The target is a bacterial CheW-like domain-containing protein.

Target sequence: MKKEIRIRLKNRAIAMAQEPGQKKAASATIGVIAFTLAAETYAIESVFVREVYPLRDFTALPGVPPYIFGIINVRGQILPVVDLKKFFNLPEKGLGDLNRVIILYDDQMEFGILADVVHGTQDIEPEDILTVPPTVTGIGEEYLKGVTKERLIVLNAERLLCDKSIVVNEEAN

Starting binder sequence: QIYNEDYSIYFIAFKDGRLYFYKVPYDENWRDTLREKLKDYYSPETIEEYLDIIQKAFDKFIKENQ

Backbone model:
Amino acid sequence: MKKEIRIRLKNRAIAMAQEPGQKKAASATIGVIAFTLAAETYAIESVFVREVYPLRDFTALPGVPPYIFGIINVRGQILPVVDLKKFFNLPEKGLGDLNRVIILYDDQMEFGILADVVHGTQDIEPEDILTVPPTVTGIGEEYLKGVTKERLIVLNAERLLCDKSIVVNEEAN
Amino acid sequence: QIYNEDYSIYFIAFKDGRLYFYKVPYDENWRDTLREKLKDYYSPETIEEYLDIIQKAFDKFIKENQ
């Protein structure tokens, strides 16, 4: 039962990352989910995105660092939500009606990032992602894959998930 | 209390420029488990407040799904 449900959810996530009848993503393009933080458009590779979830059932956590927005409950999974605007020291606005949570995951960890607006999926060619100096974006190079000519800022999801070695060492010591 | 090992709590702590992720199953020991993992990041009072917030979130979720 759990295996069949997990397989269905994985297949739905794959379908969300690819359009029907389209070319194979691995051979030609990479799928990304595009979203707004402050005044700029960002993207994350769809393979790291489990789903886009409405901002609801949110609870703030008092006394955490400012970039920890709070927690949400997604079908029995309590997930922290990170405010990347605070993490990157970007300009801020308050919450709007269009806020969404982009749920990031890999084999070891899962958390949400707060988006001002989610625009949907698109395919980009890896060679269109250009390495830029930090002065162009104000964001450290370790957090970026690069920027496209259309000014799409592609984030490094692996770095945001803080690599598997950190998860394996669940200790603060 | 209604526990389900398919339910989970993910928590992010930050120390010395690194993020630390903790996954805790929602079993009968979840409070003790998460308390132990968070003891080096937050005061005991703050930790108990977080545990109470998480408990309320699960209580609401379970009630709404009965």

All structures and effects here come from computational prediction, with no lab measurement behind them.

## Variant 1: Tyr22Glu

Our model suggests that Tyr22Glu, in a binder loop, does not affect recognition of the target. Tyr22 rests against target Glu170, whereas glutamate finds no steady partner. That contact seems dispensable, although gains and losses elsewhere could mask its value. The starting design remains the current lead.

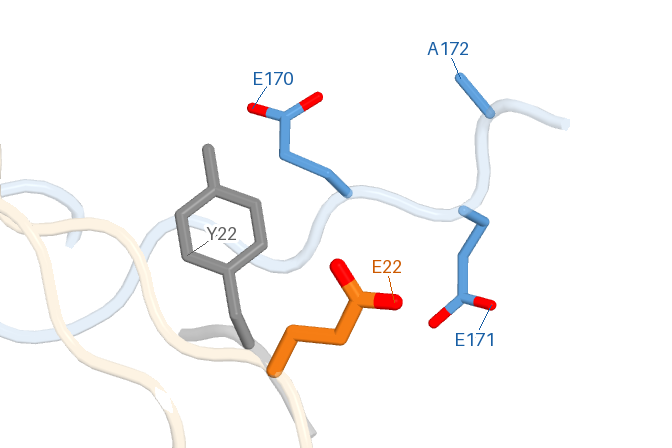
Tyr22Glu, with the old side chain in gray, the new one in orange, and target Glu170, Glu171 and Ala172 in blue. In every panel, a dashed line is a polar contact in that particular model; the text counts only contacts that most of the models share.

## Variant 2: Ser8Lys and Tyr22Pro

Introduced into the current lead, Ser8Lys and Tyr22Pro produce a predicted gain in binding. Position 8, in the binder's first strand, keeps its backbone pairing with target Gly76 and Ile78. Serine's hydrogen bond to target Gln77 gives way to one from the lysine backbone, and the longer residue also lies against Gln77. Pro22 gives up target Glu170, while binder Phe11 picks up target Ile71. The added packing may explain the gain, but neither substitution can be credited alone. Both are carried forward.

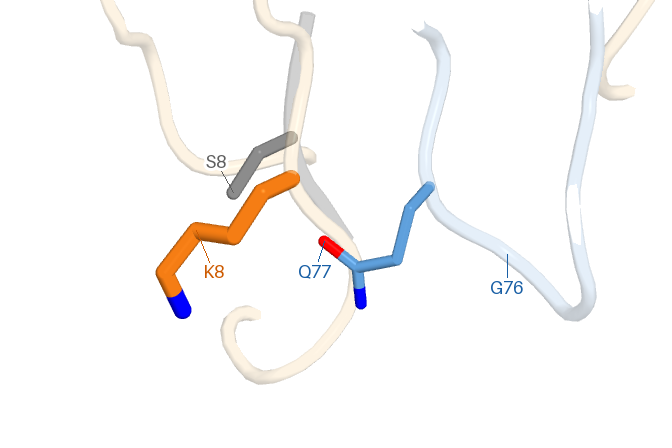
Ser8Lys with target Gly76 and Gln77.

## Variant 3: Lys8Arg and Phe61Tyr

Lys8Arg with Phe61Tyr is expected to leave binding as is. Arginine, also long and positively charged, keeps the strand pairing and the packing against target Gln77, though not the hydrogen bond to it. On the binder's second helix, Tyr61 covers target Asn73, Arg75 and Gly76 as phenylalanine does. Neither conservative substitution is kept.

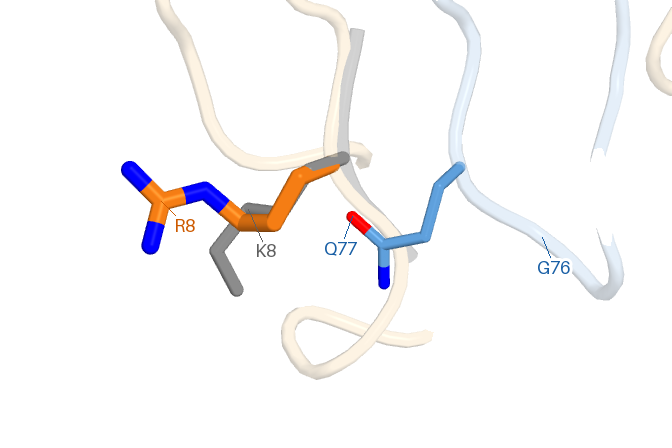
Lys8Arg with target Gly76 and Gln77.

## Variant 4: Ile9Met and Tyr20Asp

Our model suggests that Ile9Met with Tyr20Asp severely hinders recognition. In the current lead, Ile9 on the first strand contacts target Ile78, while Tyr20 on the third has no steady target partner. The variant cannot be placed reliably on the target. Replacing two good strand formers may destabilize the binder's sheet, but their effects cannot be separated.

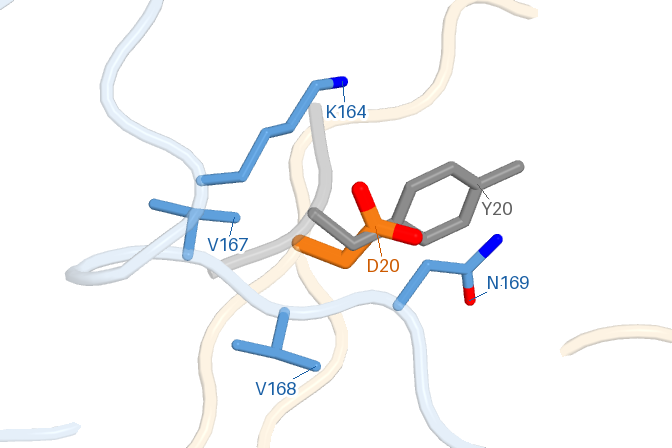
Tyr20Asp with target Lys164, Val167, Val168 and Asn169.

## Variant 5: Tyr50Leu

In the current lead's second helix, Tyr50Leu produces a predicted loss in binding. Tyrosine lies against target Leu61 and Pro62 and hydrogen-bonds to the Pro62 backbone. Leucine, shorter and without a hydroxyl, retains only Leu61. A new contact between binder Tyr42 and target Val64 apparently does not compensate.

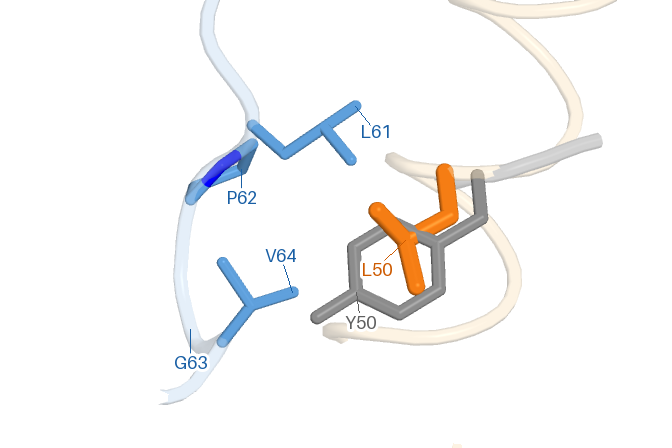
Tyr50Leu with target Leu61, Pro62 and Val64.

## Variant 6: Phe11Met

Phe11Met, just past the binder's first strand, is expected to weaken binding. The phenyl ring spans target Leu61 and Ile71, but methionine reaches only Leu61. This nonpolar patch seems to suit a broad, rigid ring better than a flexible chain.

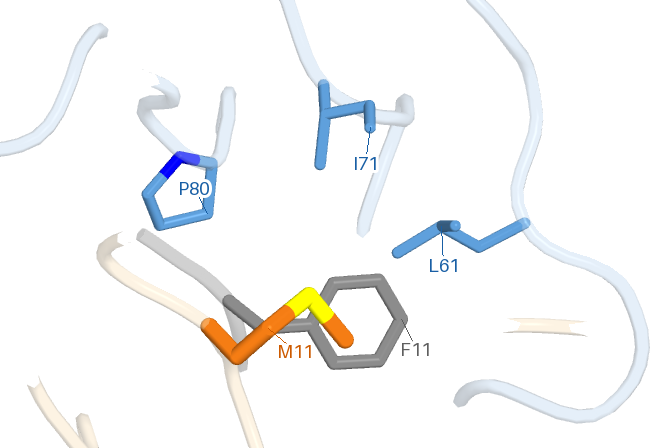
Phe11Met with target Leu61, Ile71 and Pro80.

## Variant 7: Tyr50Trp

Our model suggests that Tyr50Trp hinders recognition. Tryptophan still hydrogen-bonds to the backbone of target Pro62, but its packing moves from Leu61 and Pro62 to Val64. Binder Phe11 also loses target Ile71. Together with Tyr50Leu, this implies that the target loop favors tyrosine's combination of shape and hydrogen bonding.

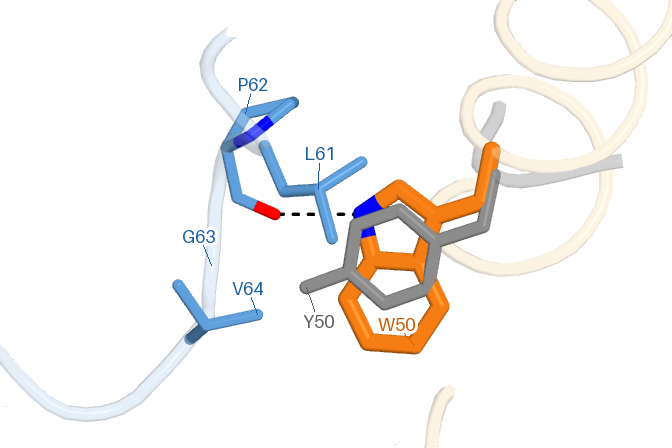
Tyr50Trp with target Leu61, Pro62 and Val64.

## Variant 8: Glu49Trp

Introduced into the current lead, Glu49Trp produces a large loss in predicted binding. Either residue contacts target Pro62 from the second helix, and the only contact lost is the hydrogen bond from binder Lys8 to target Gln77. The contacts do not readily explain so large an effect.

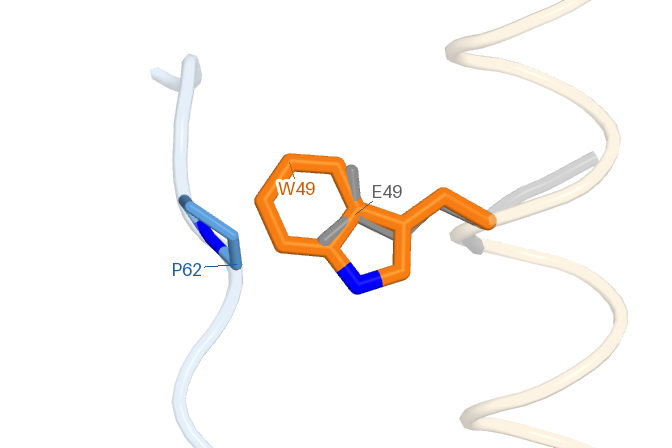
Glu49Trp with target Pro62.

## Variant 9: Ile53Thr

Ile53Thr is expected to weaken binding greatly. From the binder's second helix, Ile53 presses against target Thr59 and Leu61, while the threonine variant has no dependable binding arrangement. Threonine is smaller, more polar and a poorer helix former, so it may undermine both the packing and the helix.

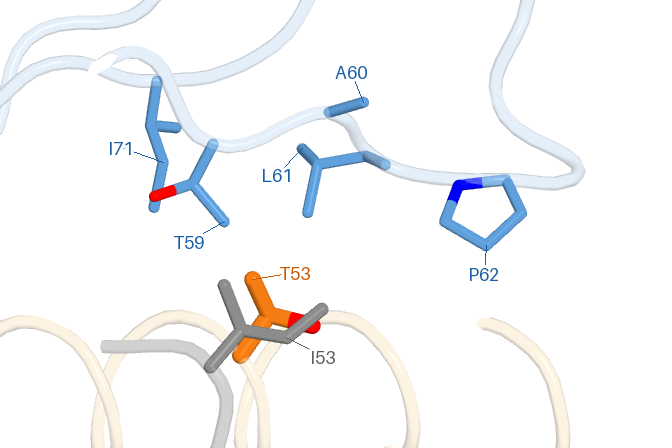
Ile53Thr with target Thr59, Leu61 and Pro62.

## Variant 10: Phe61Tyr

Our model suggests that Phe61Tyr alone does not affect recognition. Both rings sit against target Asn73, Arg75 and Gly76, and the added hydroxyl makes no new contact. The shared ring probably does the work, and the current lead keeps Phe61.

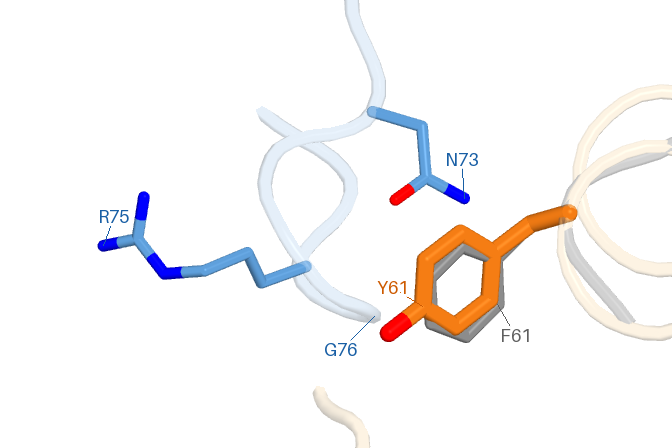
Phe61Tyr with target Asn73, Arg75 and Gly76.

## Variant 11: Ile9Tyr

Placed in the current lead, Ile9Tyr produces a steep drop in modelled binding. Isoleucine meets target Ile78 in the middle of the paired strand, and with tyrosine the complex becomes uncertain. This and variant 4 are consistent with a need for a compact, beta-branched side chain here.

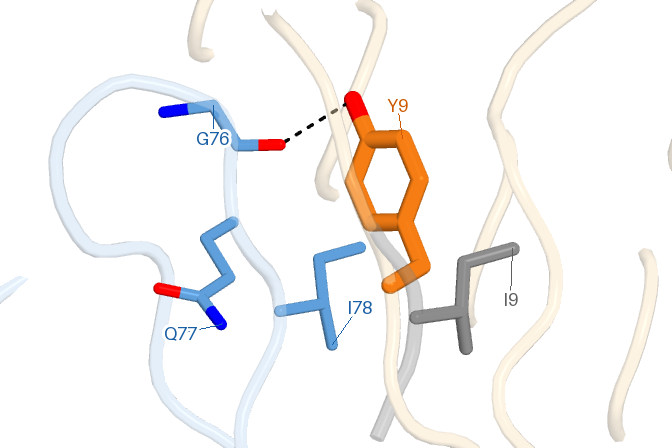
Ile9Tyr with target Gly76, Gln77 and Ile78.

## Variant 12: Phe11Leu and Phe61Tyr

Phe11Leu with Phe61Tyr is expected to weaken binding sharply. Binder Tyr61 keeps its contacts, but Leu11 loses both target Leu61 and Ile71. The binder shifts, pulling its Phe14 and Leu19 off target Tyr67 and its Phe21 off target Phe111. Because Phe61Tyr alone appears neutral, losing the ring at position 11 is the likely cause.

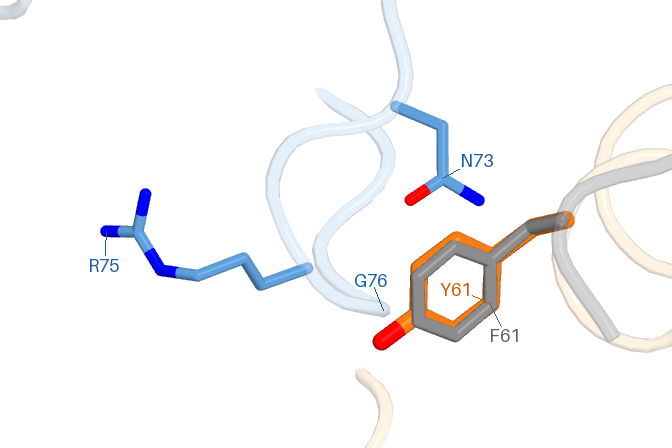
Phe61Tyr with target Asn73, Arg75 and Gly76.

## Variant 13: Tyr20Ile

Our model suggests that Tyr20Ile strongly hinders recognition. Isoleucine adds a contact with target Val167 where tyrosine has no steady one, so the contacts do not explain the loss. Tyr20 may instead support the binder's own fold, which would also fit variant 4.

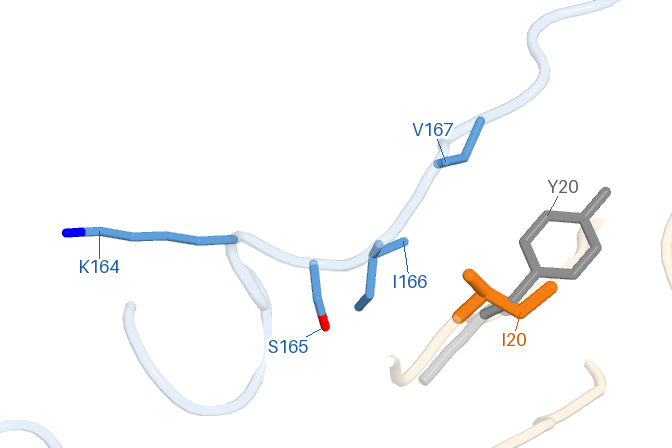
Tyr20Ile with target Lys164, Ser165, Ile166 and Val167.

## Variant 14: Glu49Leu and Ile54Ser

Introduced together into the current lead's second helix, Glu49Leu and Ile54Ser produce a large predicted loss in binding. Beforehand, Glu49 contacts target Pro62 and Ile54 only grazes target Ile71 and Ile78. Afterward, no reliable complex emerges. Serine may weaken the binder's hydrophobic core, or position 49 may disfavor nonpolar residues, as Glu49Trp hints.

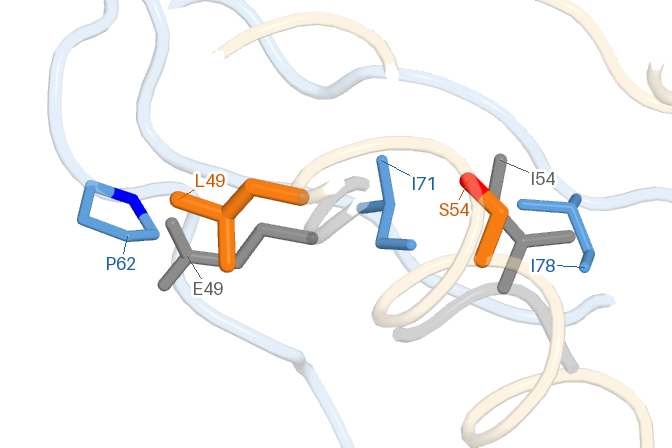
Glu49Leu and Ile54Ser with target Pro62, Ile71 and Ile78.

## Variant 15: Phe11Leu and Leu19Ile

Phe11Leu with Leu19Ile is expected to weaken binding greatly. Binder Leu11 holds target Leu61 but loses Ile71. On the third strand, Ile19 keeps target Tyr67 and adds packing with Ile166 and a backbone hydrogen bond with Val168. Binder Phe14 also gains target Val64 and Ile68. Losing the Phe11 ring plausibly outweighs these additions, although Leu19Ile may share the blame.

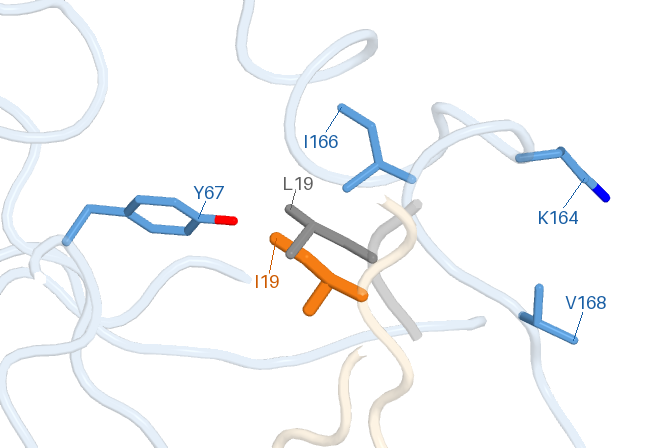
Leu19Ile with target Tyr67, Ile166 and Val168.

## Variant 16: Phe21Gln

Our model suggests that Phe21Gln, in the loop after the binder's third strand, severely hinders recognition. Phenylalanine nestles among target Pro80, Met109 and Phe111. Glutamine keeps only Met109 and adds a hydrogen bond to the backbone of target Glu110, while binder Lys8, Phe11 and Leu19 also lose contacts. A polar amide seems a poor exchange for a ring in this hydrophobic patch.

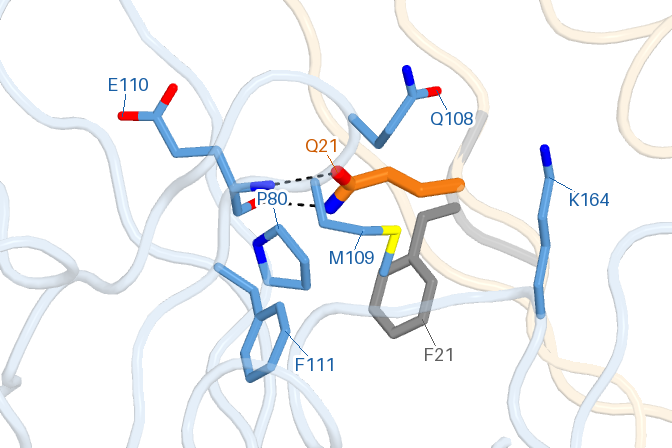
Phe21Gln with target Pro80, Met109, Glu110 and Phe111.

## Variant 17: Gly17Lys

Introduced into the current lead, still variant 2, Gly17Lys produces a predicted gain in binding. In this binder loop, glycine brushes target Ile166, Val167 and Val168, whereas lysine brushes only Val168, and binder Phe14 loses target Tyr67. These contacts do not account for the gain, though attraction to nearby target Glu170 might contribute. The substitution is carried forward.

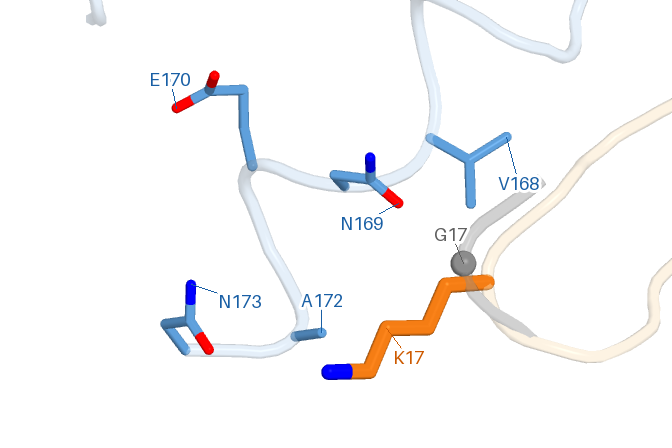
Gly17Lys with target Val168, Asn169 and Glu170.

## Variant 18: Ile12Pro

Ile12Pro, in the loop between the binder's first two strands, is expected to improve binding. Proline keeps isoleucine's contacts with target Ile68 and Pro80 and adds Leu61. Its ring may both fit this nonpolar surface and hold the loop in its bound shape. The substitution is kept.

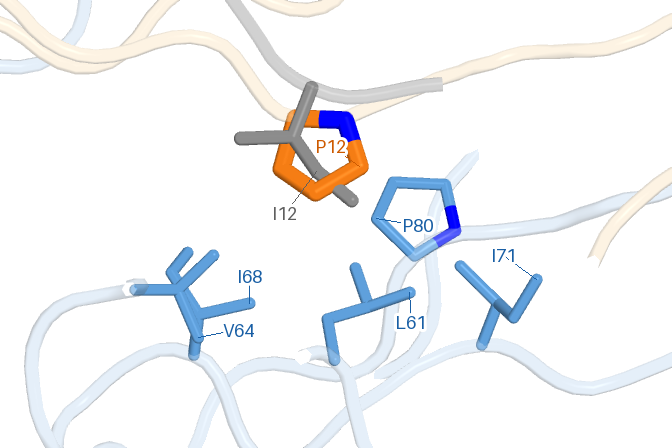
Ile12Pro with target Leu61, Ile68 and Pro80.

## Final design

The best design is variant 18, which carries Ser8Lys, Ile12Pro, Gly17Lys and Tyr22Pro. It is predicted to bind far better than the starting design, with a confidently modelled interface.

Final binder sequence: QIYNEDYKIYFPAFKDKRLYFPKVPYDENWRDTLREKLKDYYSPETIEEYLDIIQKAFDKFIKENQ

In this complex, binder Lys17 and Leu19 pair with the backbone of target Val168 and Ile166, respectively, and Lys17 also lies against target Glu170. Binder Arg18 and Tyr20 both contact target Ser165.

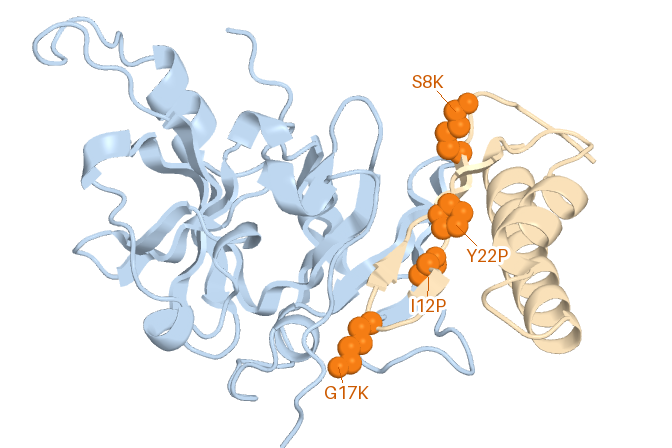
The final complex, with the target in pale blue, the binder in pale orange and the side chains that differ from the start as orange spheres.

## What this target wants

The predictions favor a binder strand at positions 8 to 10 that pairs with the target backbone around Ile78, with lysine or arginine at 8 and isoleucine at 9. The target's nonpolar surface is best served by phenylalanine at binder position 11 for Leu61 and Ile71, proline at 12 for Leu61, Ile68 and Pro80, and phenylalanine at 21 for Pro80, Met109 and Phe111. Lysine is preferred to glycine at 17.

On the binder's second helix, the predictions favor Glu49, Tyr50 and Ile53 against the target loop around Pro62, and accept either phenylalanine or tyrosine at 61. They argue against removing the rings at 11, 21 or 50, enlarging 9, 49 or 50, and putting polar residues at 21 or 53. They also favor keeping binder Tyr20 and, less certainly, Ile54, since a residue with little target contact may still hold the binder in shape.